The chemical problem here is a mixed surface. Greasy side chains sit among acids and bases, beside a loop that offers polar groups, so a binder has to cover the first and answer the second without setting like charges against each other. The target is 6,7-dimethyl-8-ribityllumazine synthase from *Lawsonia intracellularis*; the binder is an 87-residue miniprotein. Nothing here was measured in a laboratory: the structures and the effects on binding are all computed predictions.

Target sequence: MGQLNVIEGHYDASGLRFAILASRFNDFVVDRLISGSIDCILRHGGTKENITIVRVAGAMELPLVCKKLSLTSKFDGIIILGAIIRGSTPHFDYVASEATKGVVNVSLQTDVPIGFGVLTTDTIEQAIERAGSKAGNKGSDATLAVLESIRVIQKIS
Starting binder sequence: MSLEELLMDDDISDDELVEYFKEHFSLEELYEMIVAFAEEVKGSDQSNAKELVQVLRSLIEKWEKGEFDERSIFIFVFILRWFLKNQ

This is the structural model for those sequences.
């Protein structure tokens, strides 16, 4: 690697400002995704005063509010959290597809890194398994991705 | 520290609580706890009550079939922690 031009990030969250945008539907799962995201930020040197939590009713509300947050220029990174579970979410296939497409569209229009921590699962048990304290917390994983992306983009700029 | 205090403590991980439950409760005690908790959730005004009761009853079925394992304890602990924090 010493002779190749390599741009790599790191996970240092110090000095960074975050919005965690989380839907309320399936809150027994989403509340734990929020905890995973907060814990990830704090463990990497972030502070609670630099975290803003924004709640919306469901996954369909995430794209518009994400766009609004990105346009404020108040945040270095945005973490999107939600849980879409077949059988507990009306119109499961539609909600999963449109929420994902909406957030992807916003991410292409903004310079603010956006982490996608929305679970899409067939069962409640599967969602619980992706929102636990350690292995596989999707909120934590999405947050790590944002931390790295912020630092990669800073090195590009 | 009481069990409730342990469940409410954000510094204690789910995995640590799973180990605590394995060390301090027999399978028969866990069964009784899950049955009692399912009734408490059923009687609550939580919007998720029906779905959570369904999951808790699935854990009871696994216990009755001899299929209750560490993942079963994890699911129970996860729901229990959420419920206590949202009363």
């Amino acid at each position: 690697m010493g002779q190749l031009n390599v741009i790599e990030g790191h996970y240092d969250a110090s000095g960074l400002r975050f919005a965690i945008l989380a839907s309320r539907f399936n809150d027994f799962v989403v509340d734990r995704l929020i905890s995973g995201s907060i814990d990830c930020i704090l463990r990497h040197g972030g502070t609670k005063e630099n975290i803003t939590i924004v709640r919306v009713a469901g996954a369909m509300e995430l794209p518009l509010v994400c766009k609004k947050l990105s346009l404020t220029s108040k945040f270095d990174g945005i973490i999107i959290l939600g849980a879409i579970i077949r059988g507990s979410t009306p119109h499961f296939d539609y909600v999963a597809s449109e929420a994902t497409k909406g957030v992807v569209n916003v991410s292409l229009q903004t310079d603010v890194p956006i982490g996608f921590g929305v679970l899409t699962t067939d069962t409640i048990e599967q969602a619980i398994e992706r929102a636990g304290s350690k292995a596989g917390n999707k909120g934590s994983d999405a947050t790590l991705a944002v931390l790295e992306s912020i630092r990669v983009i800073q090195k590009i700029s | 520290m009481s069990l409730e205090e342990l469940l409410m403590d954000d510094d204690i991980s789910d995995d640590e609580l799973v180990e605590y439950f394995k060390e301090h409760f027999s399978l028969e005690e866990l069964y009784e706890m899950i049955v009692a908790f399912a009734e408490e959730v059923k009687g609550s005004d939580q919007s998720n009550a029906k779905e959570l009761v369904q999951v808790l009853r699935s854990l009871i079925e696994k216990w009755e079939k001899g299929e209750f394992d560490e993942r079963s304890i994890f699911i129970f602990v996860f729901i229990l922690r959420w419920f206590l924090k949202n009363q």

On the target, F28, I124, I128 and A131 supply the greasy part, D27, D31, E125 and E129 the negative charge, and R32 and K134 the positive. The starting binder is the first parent. Each round alters the current parent, and a winner replaces it.

Problem: Can helix 4 of the binder take a new shape while helix 5 gives up a charge? The swaps are E to P at position 51, V to L at 55 and R to V at 71. In the parent, E51 lies against the target's I124, V55 covers I124 and E125, and R71 forms a salt bridge with E129.

Solution: The modelled interface deteriorates badly, and the parent stays. P51 only grazes I124, L55 touches E125 alone, and V71 hardly meets E129. Thinner nonpolar cover over I124 is one likely reason.

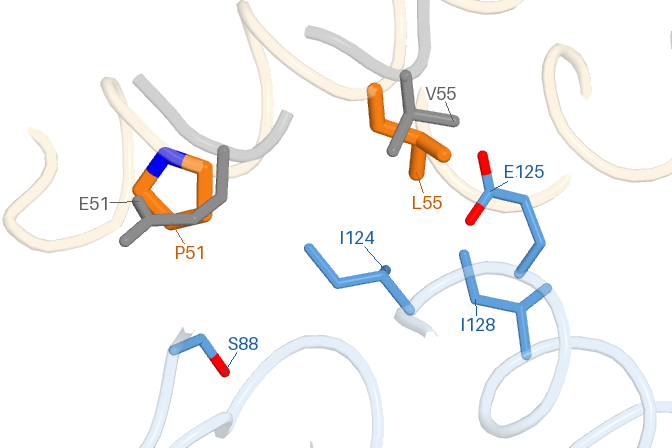
E to P at position 51 and V to L at 55, with the old side chains gray, the new ones orange and the target's S88, I124, E125 and I128 blue. Dashes in these pictures mark polar contacts in a single prediction; some don't hold up in repeat predictions, and the text doesn't count them.

Problem: What does helix 5 need at its center? Here R becomes W at position 71 and F becomes L at 78. R71 pairs with the target's E129, while F78 rests on R32, I128, A131 and G132.

Solution: This version is expected to be a much weaker binder, so the parent is kept. The model gives no trustworthy placement for either new side chain. Leucine is smaller than phenylalanine and has no ring, which may leave the greasy patch less well covered.

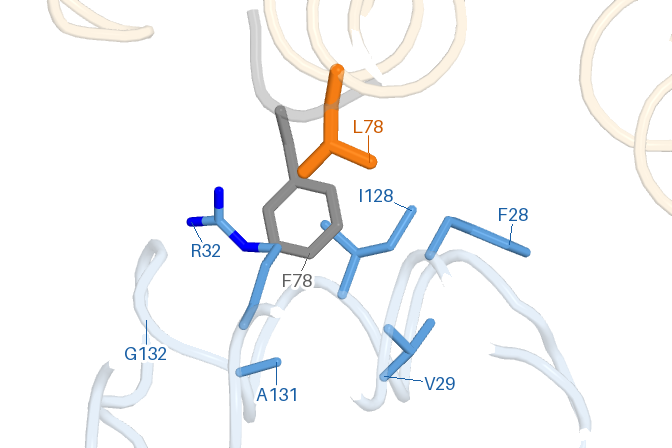
F to L at position 78, near the target's F28, V29, R32, I128, A131 and G132.

Problem: Would longer or more neutral polar groups serve the edge near F28? The swaps are N to Q at position 48, in a loop, and E to Q at 51, at the start of helix 4. N48 hydrogen-bonds to the target's D27 and touches F28; E51 leans on I124.

Solution: The design ranks lower, and the parent holds. Q48 now bonds to the backbone of F28 while still touching its ring, and Q51 bonds to N26 and S88. These new bonds may not repay the lost contacts with D27 and I124.

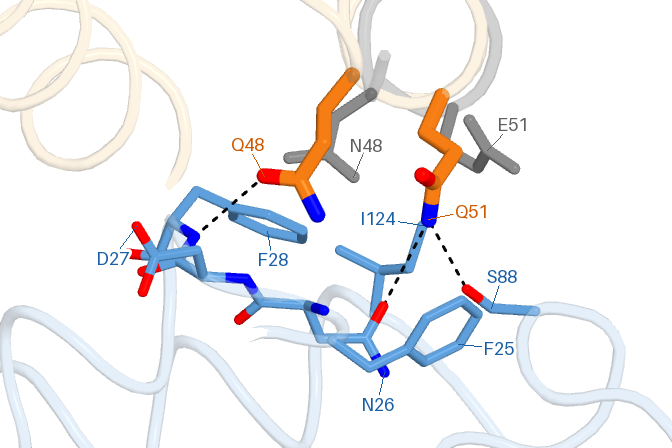
N to Q at position 48 and E to Q at 51, with the target's F25, N26, D27, F28, S88 and I124.

Problem: How much depends on one acid in helix 2? D becomes N at position 14, alongside E to T at 51 and F to I at 78. D14 forms a salt bridge with the target's R32, and both its side chain and its backbone hydrogen-bond to S133. E51 touches I124, and F78 covers R32, I128, A131 and G132.

Solution: Predicted binding is far weaker; the parent survives. None of the three new side chains has a reliable position, so their contacts can't be read. Losing a charge opposite R32 and a ring over I128 are both plausible costs.

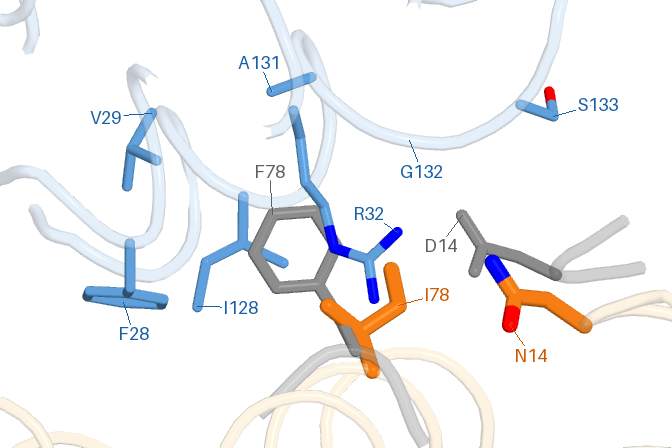
D to N at position 14 and F to I at 78, with the target's F28, V29, R32, I128, A131, G132 and S133.

Problem: What if the charges around R32 are adjusted from two sides? The swaps are D to N at position 14 and R to K at 81. D14 has the salt bridge and S133 bonds just described, while R81, on helix 5, sits uncomfortably near R32, positive beside positive.

Solution: The swaps are expected to reduce affinity sharply, and the parent remains. N14 barely meets R32 and G132, and K81 finds no lasting partner. Asparagine is neutral, so it can't form a salt bridge with R32, while lysine keeps the positive charge at 81.

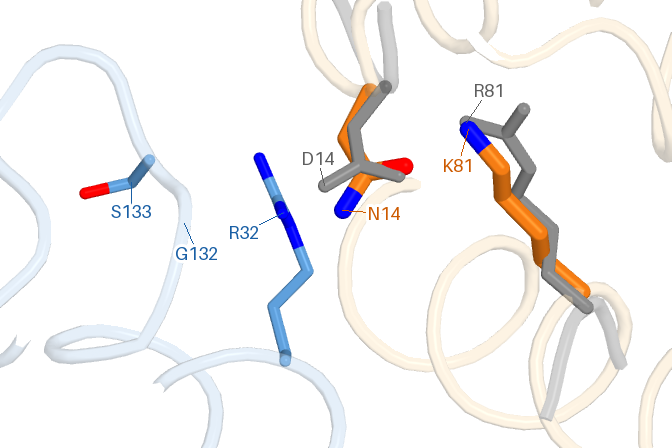
D to N at position 14 and R to K at 81, with the target's R32, G132 and S133.

Problem: Can position 14 carry the opposite charge? D becomes R there, and L becomes I at 52, on helix 4. D14 again holds R32 and S133; L52 sits against the target's F28.

Solution: The design ranks much lower, leaving the parent in place. Neither new residue is placed with confidence. An arginine facing R32 would probably repel it.

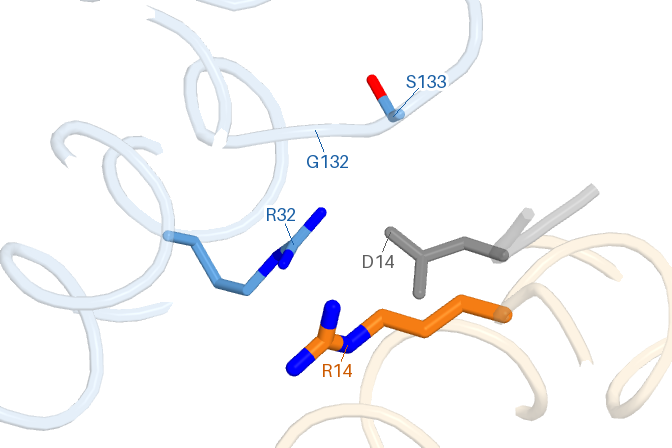
D to R at position 14, with the target's R32, G132 and S133.

Problem: Is greasiness alone enough? The swaps are D to I at position 14, F to L at 74 and W to F at 82. D14 supplies the polar links to R32 and S133. On helix 5, F74 covers I128, E129 and G132, while W82 touches D27 and F28 and hydrogen-bonds to D31 and to the backbone of D27.

Solution: The modelled interface deteriorates severely, and the parent is unchanged. The new side chains have no dependable positions. Isoleucine and phenylalanine can't replace the polar links of D14 and W82, a likely part of the loss.

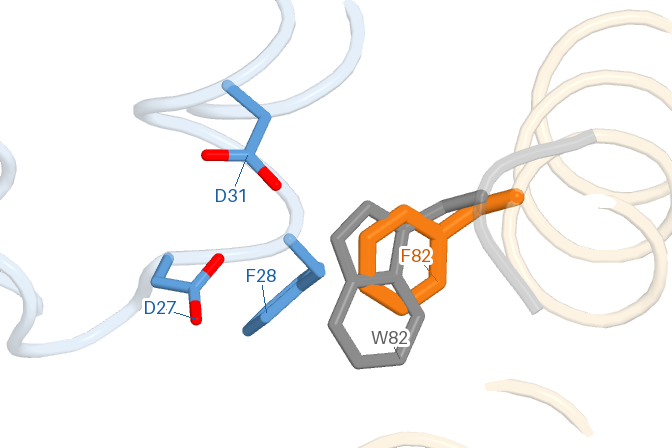
W to F at position 82, with the target's D27, F28 and D31.

Problem: And if helix 5 turns smaller and more polar? Here R becomes A at 71, F becomes H at 74 and W becomes Q at 82. R71 pairs with E129, F74 covers I128, E129 and G132, and W82 combines ring contact on F28 with its bonds to D27 and D31.

Solution: This is expected to be a far weaker binder, so the parent stays. A71 and H74 keep no stable contact. Q82 bonds to R32 and to the backbone of F28, but N48 loses its bond to D27. Less aromatic surface at 74 and 82 may explain much of this.

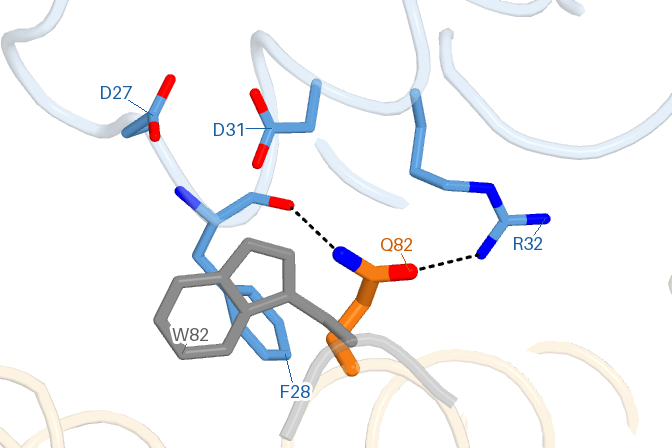
W to Q at position 82, with the target's D27, F28, D31 and R32.

Problem: Can a small hydroxyl stand in for the acid? The swaps are S to V at position 13 and D to S at 14. S13 lies at the fringe near the target's S133; D14 provides the salt bridge to R32 and the S133 bonds.

Solution: Predicted binding is weaker, and the parent carries on. S14 keeps one bond, to the backbone of G132, and V13 has no steady contact. Serine has no charge to offer R32, and the binder's K85 now brings a positive charge near it.

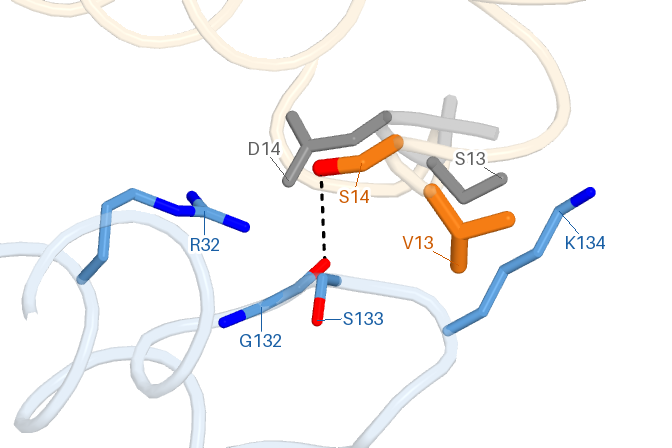
S to V at position 13 and D to S at 14, with the target's R32, G132, S133 and K134.

Problem: Could helix 5 answer the target's acids with a base? I becomes K at position 75, with L to F at 52 and S to Y at 58 on helix 4. I75 touches E125 and I128, L52 touches F28, and S58 only skims E125.

Solution: The ranking is essentially level, so the parent is retained. K75 gains a salt bridge with E129, Y58 reaches E125, and F52 still meets F28. Elsewhere V55, R71 and I79 each lose a contact, so gains and losses may cancel.

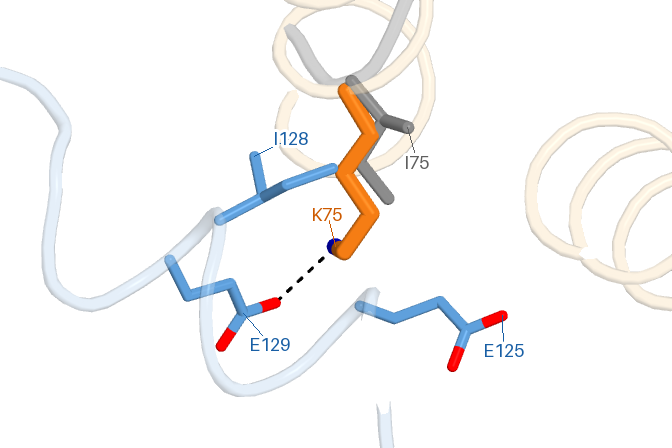
I to K at position 75, with the target's E125, I128 and E129.

Problem: Does a larger ring cover more? The swaps are F to W at position 78 and V to L at 55. F78 rests on R32, I128, A131 and G132; V55 covers I124 and E125.

Solution: The design ranks far lower, and the parent is kept. W78 retains every old contact and adds a bond to the backbone of F28, yet L55 loses E125, and E51, R71 and F74 each lose a contact. Tryptophan's extra bulk may disturb its neighbors.

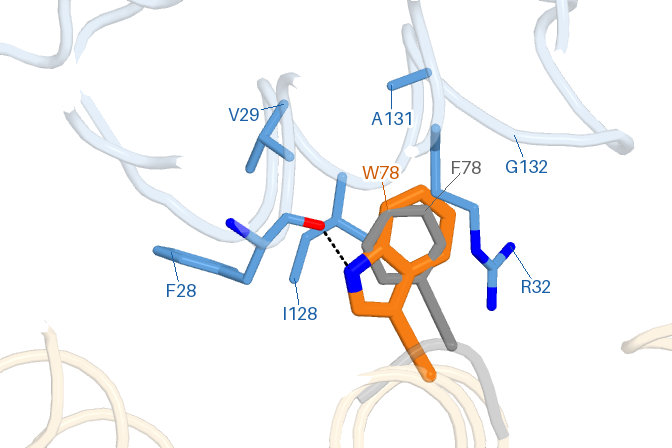
F to W at position 78, with the target's F28, V29, R32, I128, A131 and G132.

Problem: What about a ring that also carries a polar group? I becomes Y at position 75, with D to Q at 15 and R to Q at 81. I75 touches E125 and I128, D15 brushes K134, and R81 crowds R32 with like charge.

Solution: The modelled interface improves, and all three swaps enter the new parent. Y75 keeps both contacts and adds E129, including a hydrogen bond. Q81 scarcely meets R32, and Q15 meets nothing steadily. The polar ring at 75 and the relief of repulsion at 81 may each help, but they aren't separated.

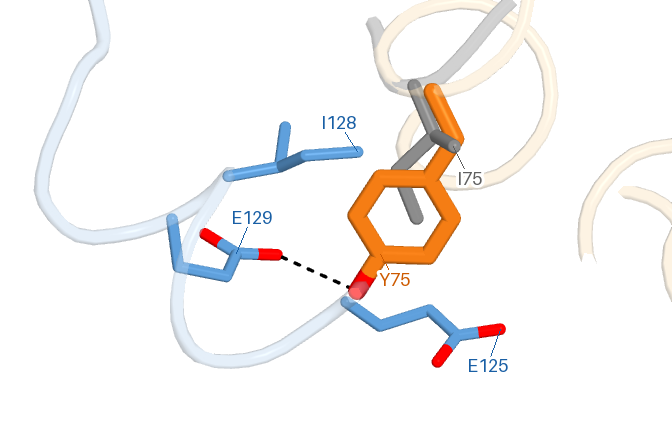
I to Y at position 75, with the target's E125, I128 and E129.

Problem: Can this parent spare a salt bridge and a large ring? The swaps are R to N at position 71 and W to Y at 82. R71 pairs with E129; W82 touches D27, F28 and D31 and hydrogen-bonds to D31.

Solution: It's expected to be a stronger binder, and both swaps carry forward. Y82 still covers D27 and F28 and now bonds to D27. N71 only skirts K134, but E70 forms a salt bridge with K134, and E51 gains F28 and a bond to S88. These new polar links may offset the one lost at E129.

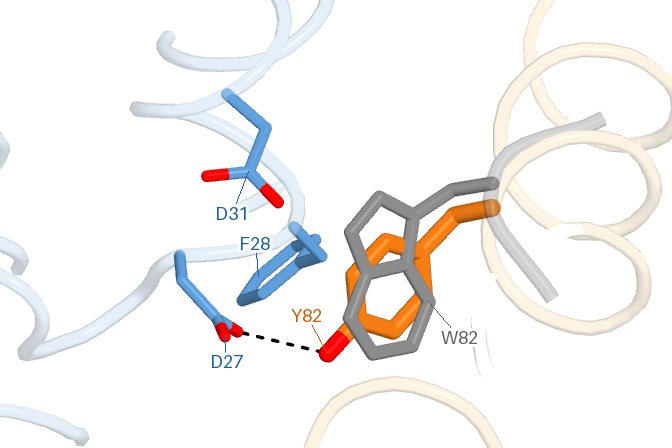
W to Y at position 82, with the target's D27, F28 and D31.

Problem: Does the loop accept a shuffle of its amides? Q becomes N at position 46 and N becomes Q at 48. Q46 has no steady contact with the target; N48 bonds to D27 and touches F28.

Solution: The swaps are expected to reduce affinity greatly, so the newest parent stands. N46 remains idle. Q48 bonds to N26 instead of D27, and E51 loses both F28 and S88. The longer side chain at 48 may suit this edge less well.

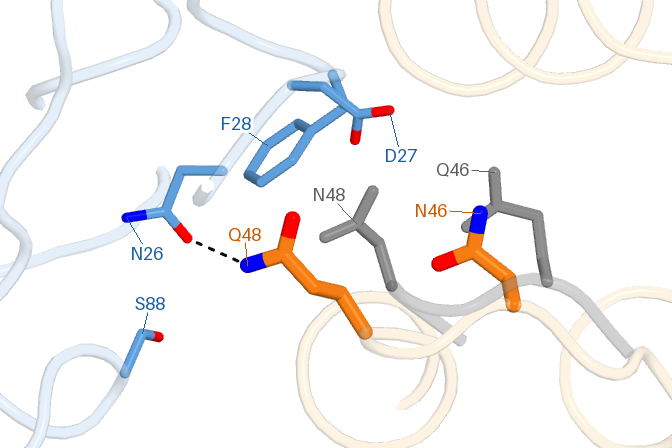
Q to N at position 46 and N to Q at 48, with the target's N26, D27, F28 and S88.

Problem: Is the negative charge at position 51 useful now? E becomes Q there, with N to Q at 48 and E to K at 19, on helix 2. E51 touches F28, S88 and I124 and bonds to S88; N48 bonds to D27 and touches F28; E19 has no steady contact.

Solution: Predicted binding is much weaker, and the parent is untouched. Q51 keeps only I124, Q48 touches N26 and F28 without a bond, and K19 stays idle. E70 also loses K134. Fewer polar links are a likely cause.

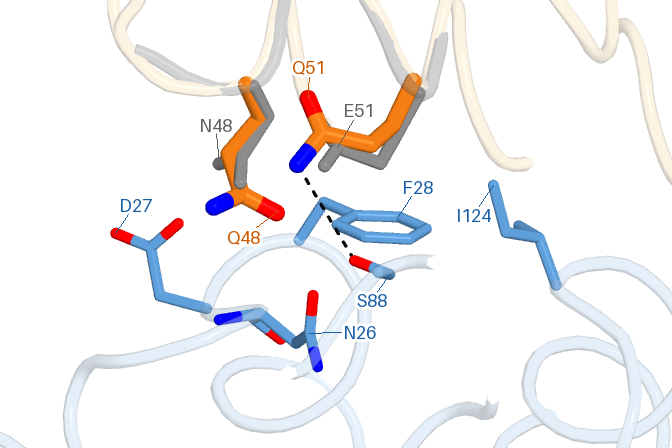
E to Q at position 51 and N to Q at 48, with the target's N26, D27, F28, S88 and I124.

Problem: Would restoring the old arginine help? N becomes R at position 71, with N to Q at 48. N71 barely meets K134; N48 holds D27 and F28.

Solution: The design ranks lower, and the parent remains. R71 regains its salt bridge with E129, and Q48 bonds to N26, but the links from N48 to D27, E51 to S88 and E70 to K134 all vanish. One recovered charge pair may not cover those losses.

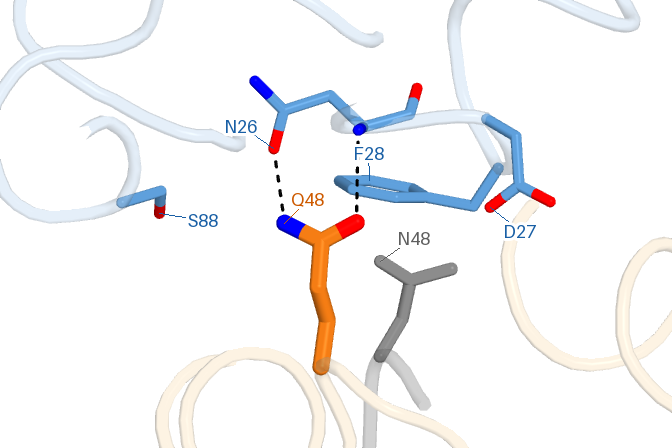
N to Q at position 48, with the target's N26, D27, F28 and S88.

The best design is therefore the parent that carries Q15, N71, Y75, Q81 and Y82, and it ranks above the starting binder.

Final binder sequence: MSLEELLMDDDISDQELVEYFKEHFSLEELYEMIVAFAEEVKGSDQSNAKELVQVLRSLIEKWEKGEFDENSIFYFVFILQYFLKNQ

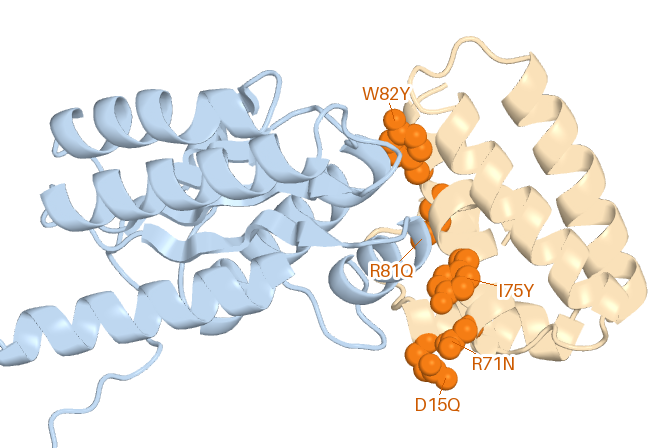
The whole final complex, with the target pale blue, the binder pale orange and the side chains that differ from the start shown as orange spheres.

What does this target want from a binder? At position 14 the predictions favor an acid, facing R32 and S133: N, R, I and S all appear in losing rounds, though always with other swaps. At 48 they favor asparagine, bonded to D27; glutamine loses in every round, again never alone. At 51, glutamate does better in company than P, T or Q.

Along helix 5, the predictions favor aromatic side chains over the greasy patch. Phenylalanine stays at 74 and 78, where every tested replacement belongs to a losing set. Tyrosine at 75 and 82 joins ring contact to a hydrogen bond, and both arrive in winning sets. At 82, F and Q arrive in losing ones. Valine at 55 also seems worth keeping, since leucine loses twice in combination.

Charge needs matching across the whole surface. The predictions favor an acid near R32 and E70 near K134, and they caution against placing a base beside R32. The salt bridge from position 71 to E129 looks dispensable once other links form. Because most swaps were tried together, these are preferences to test one at a time, not settled rules.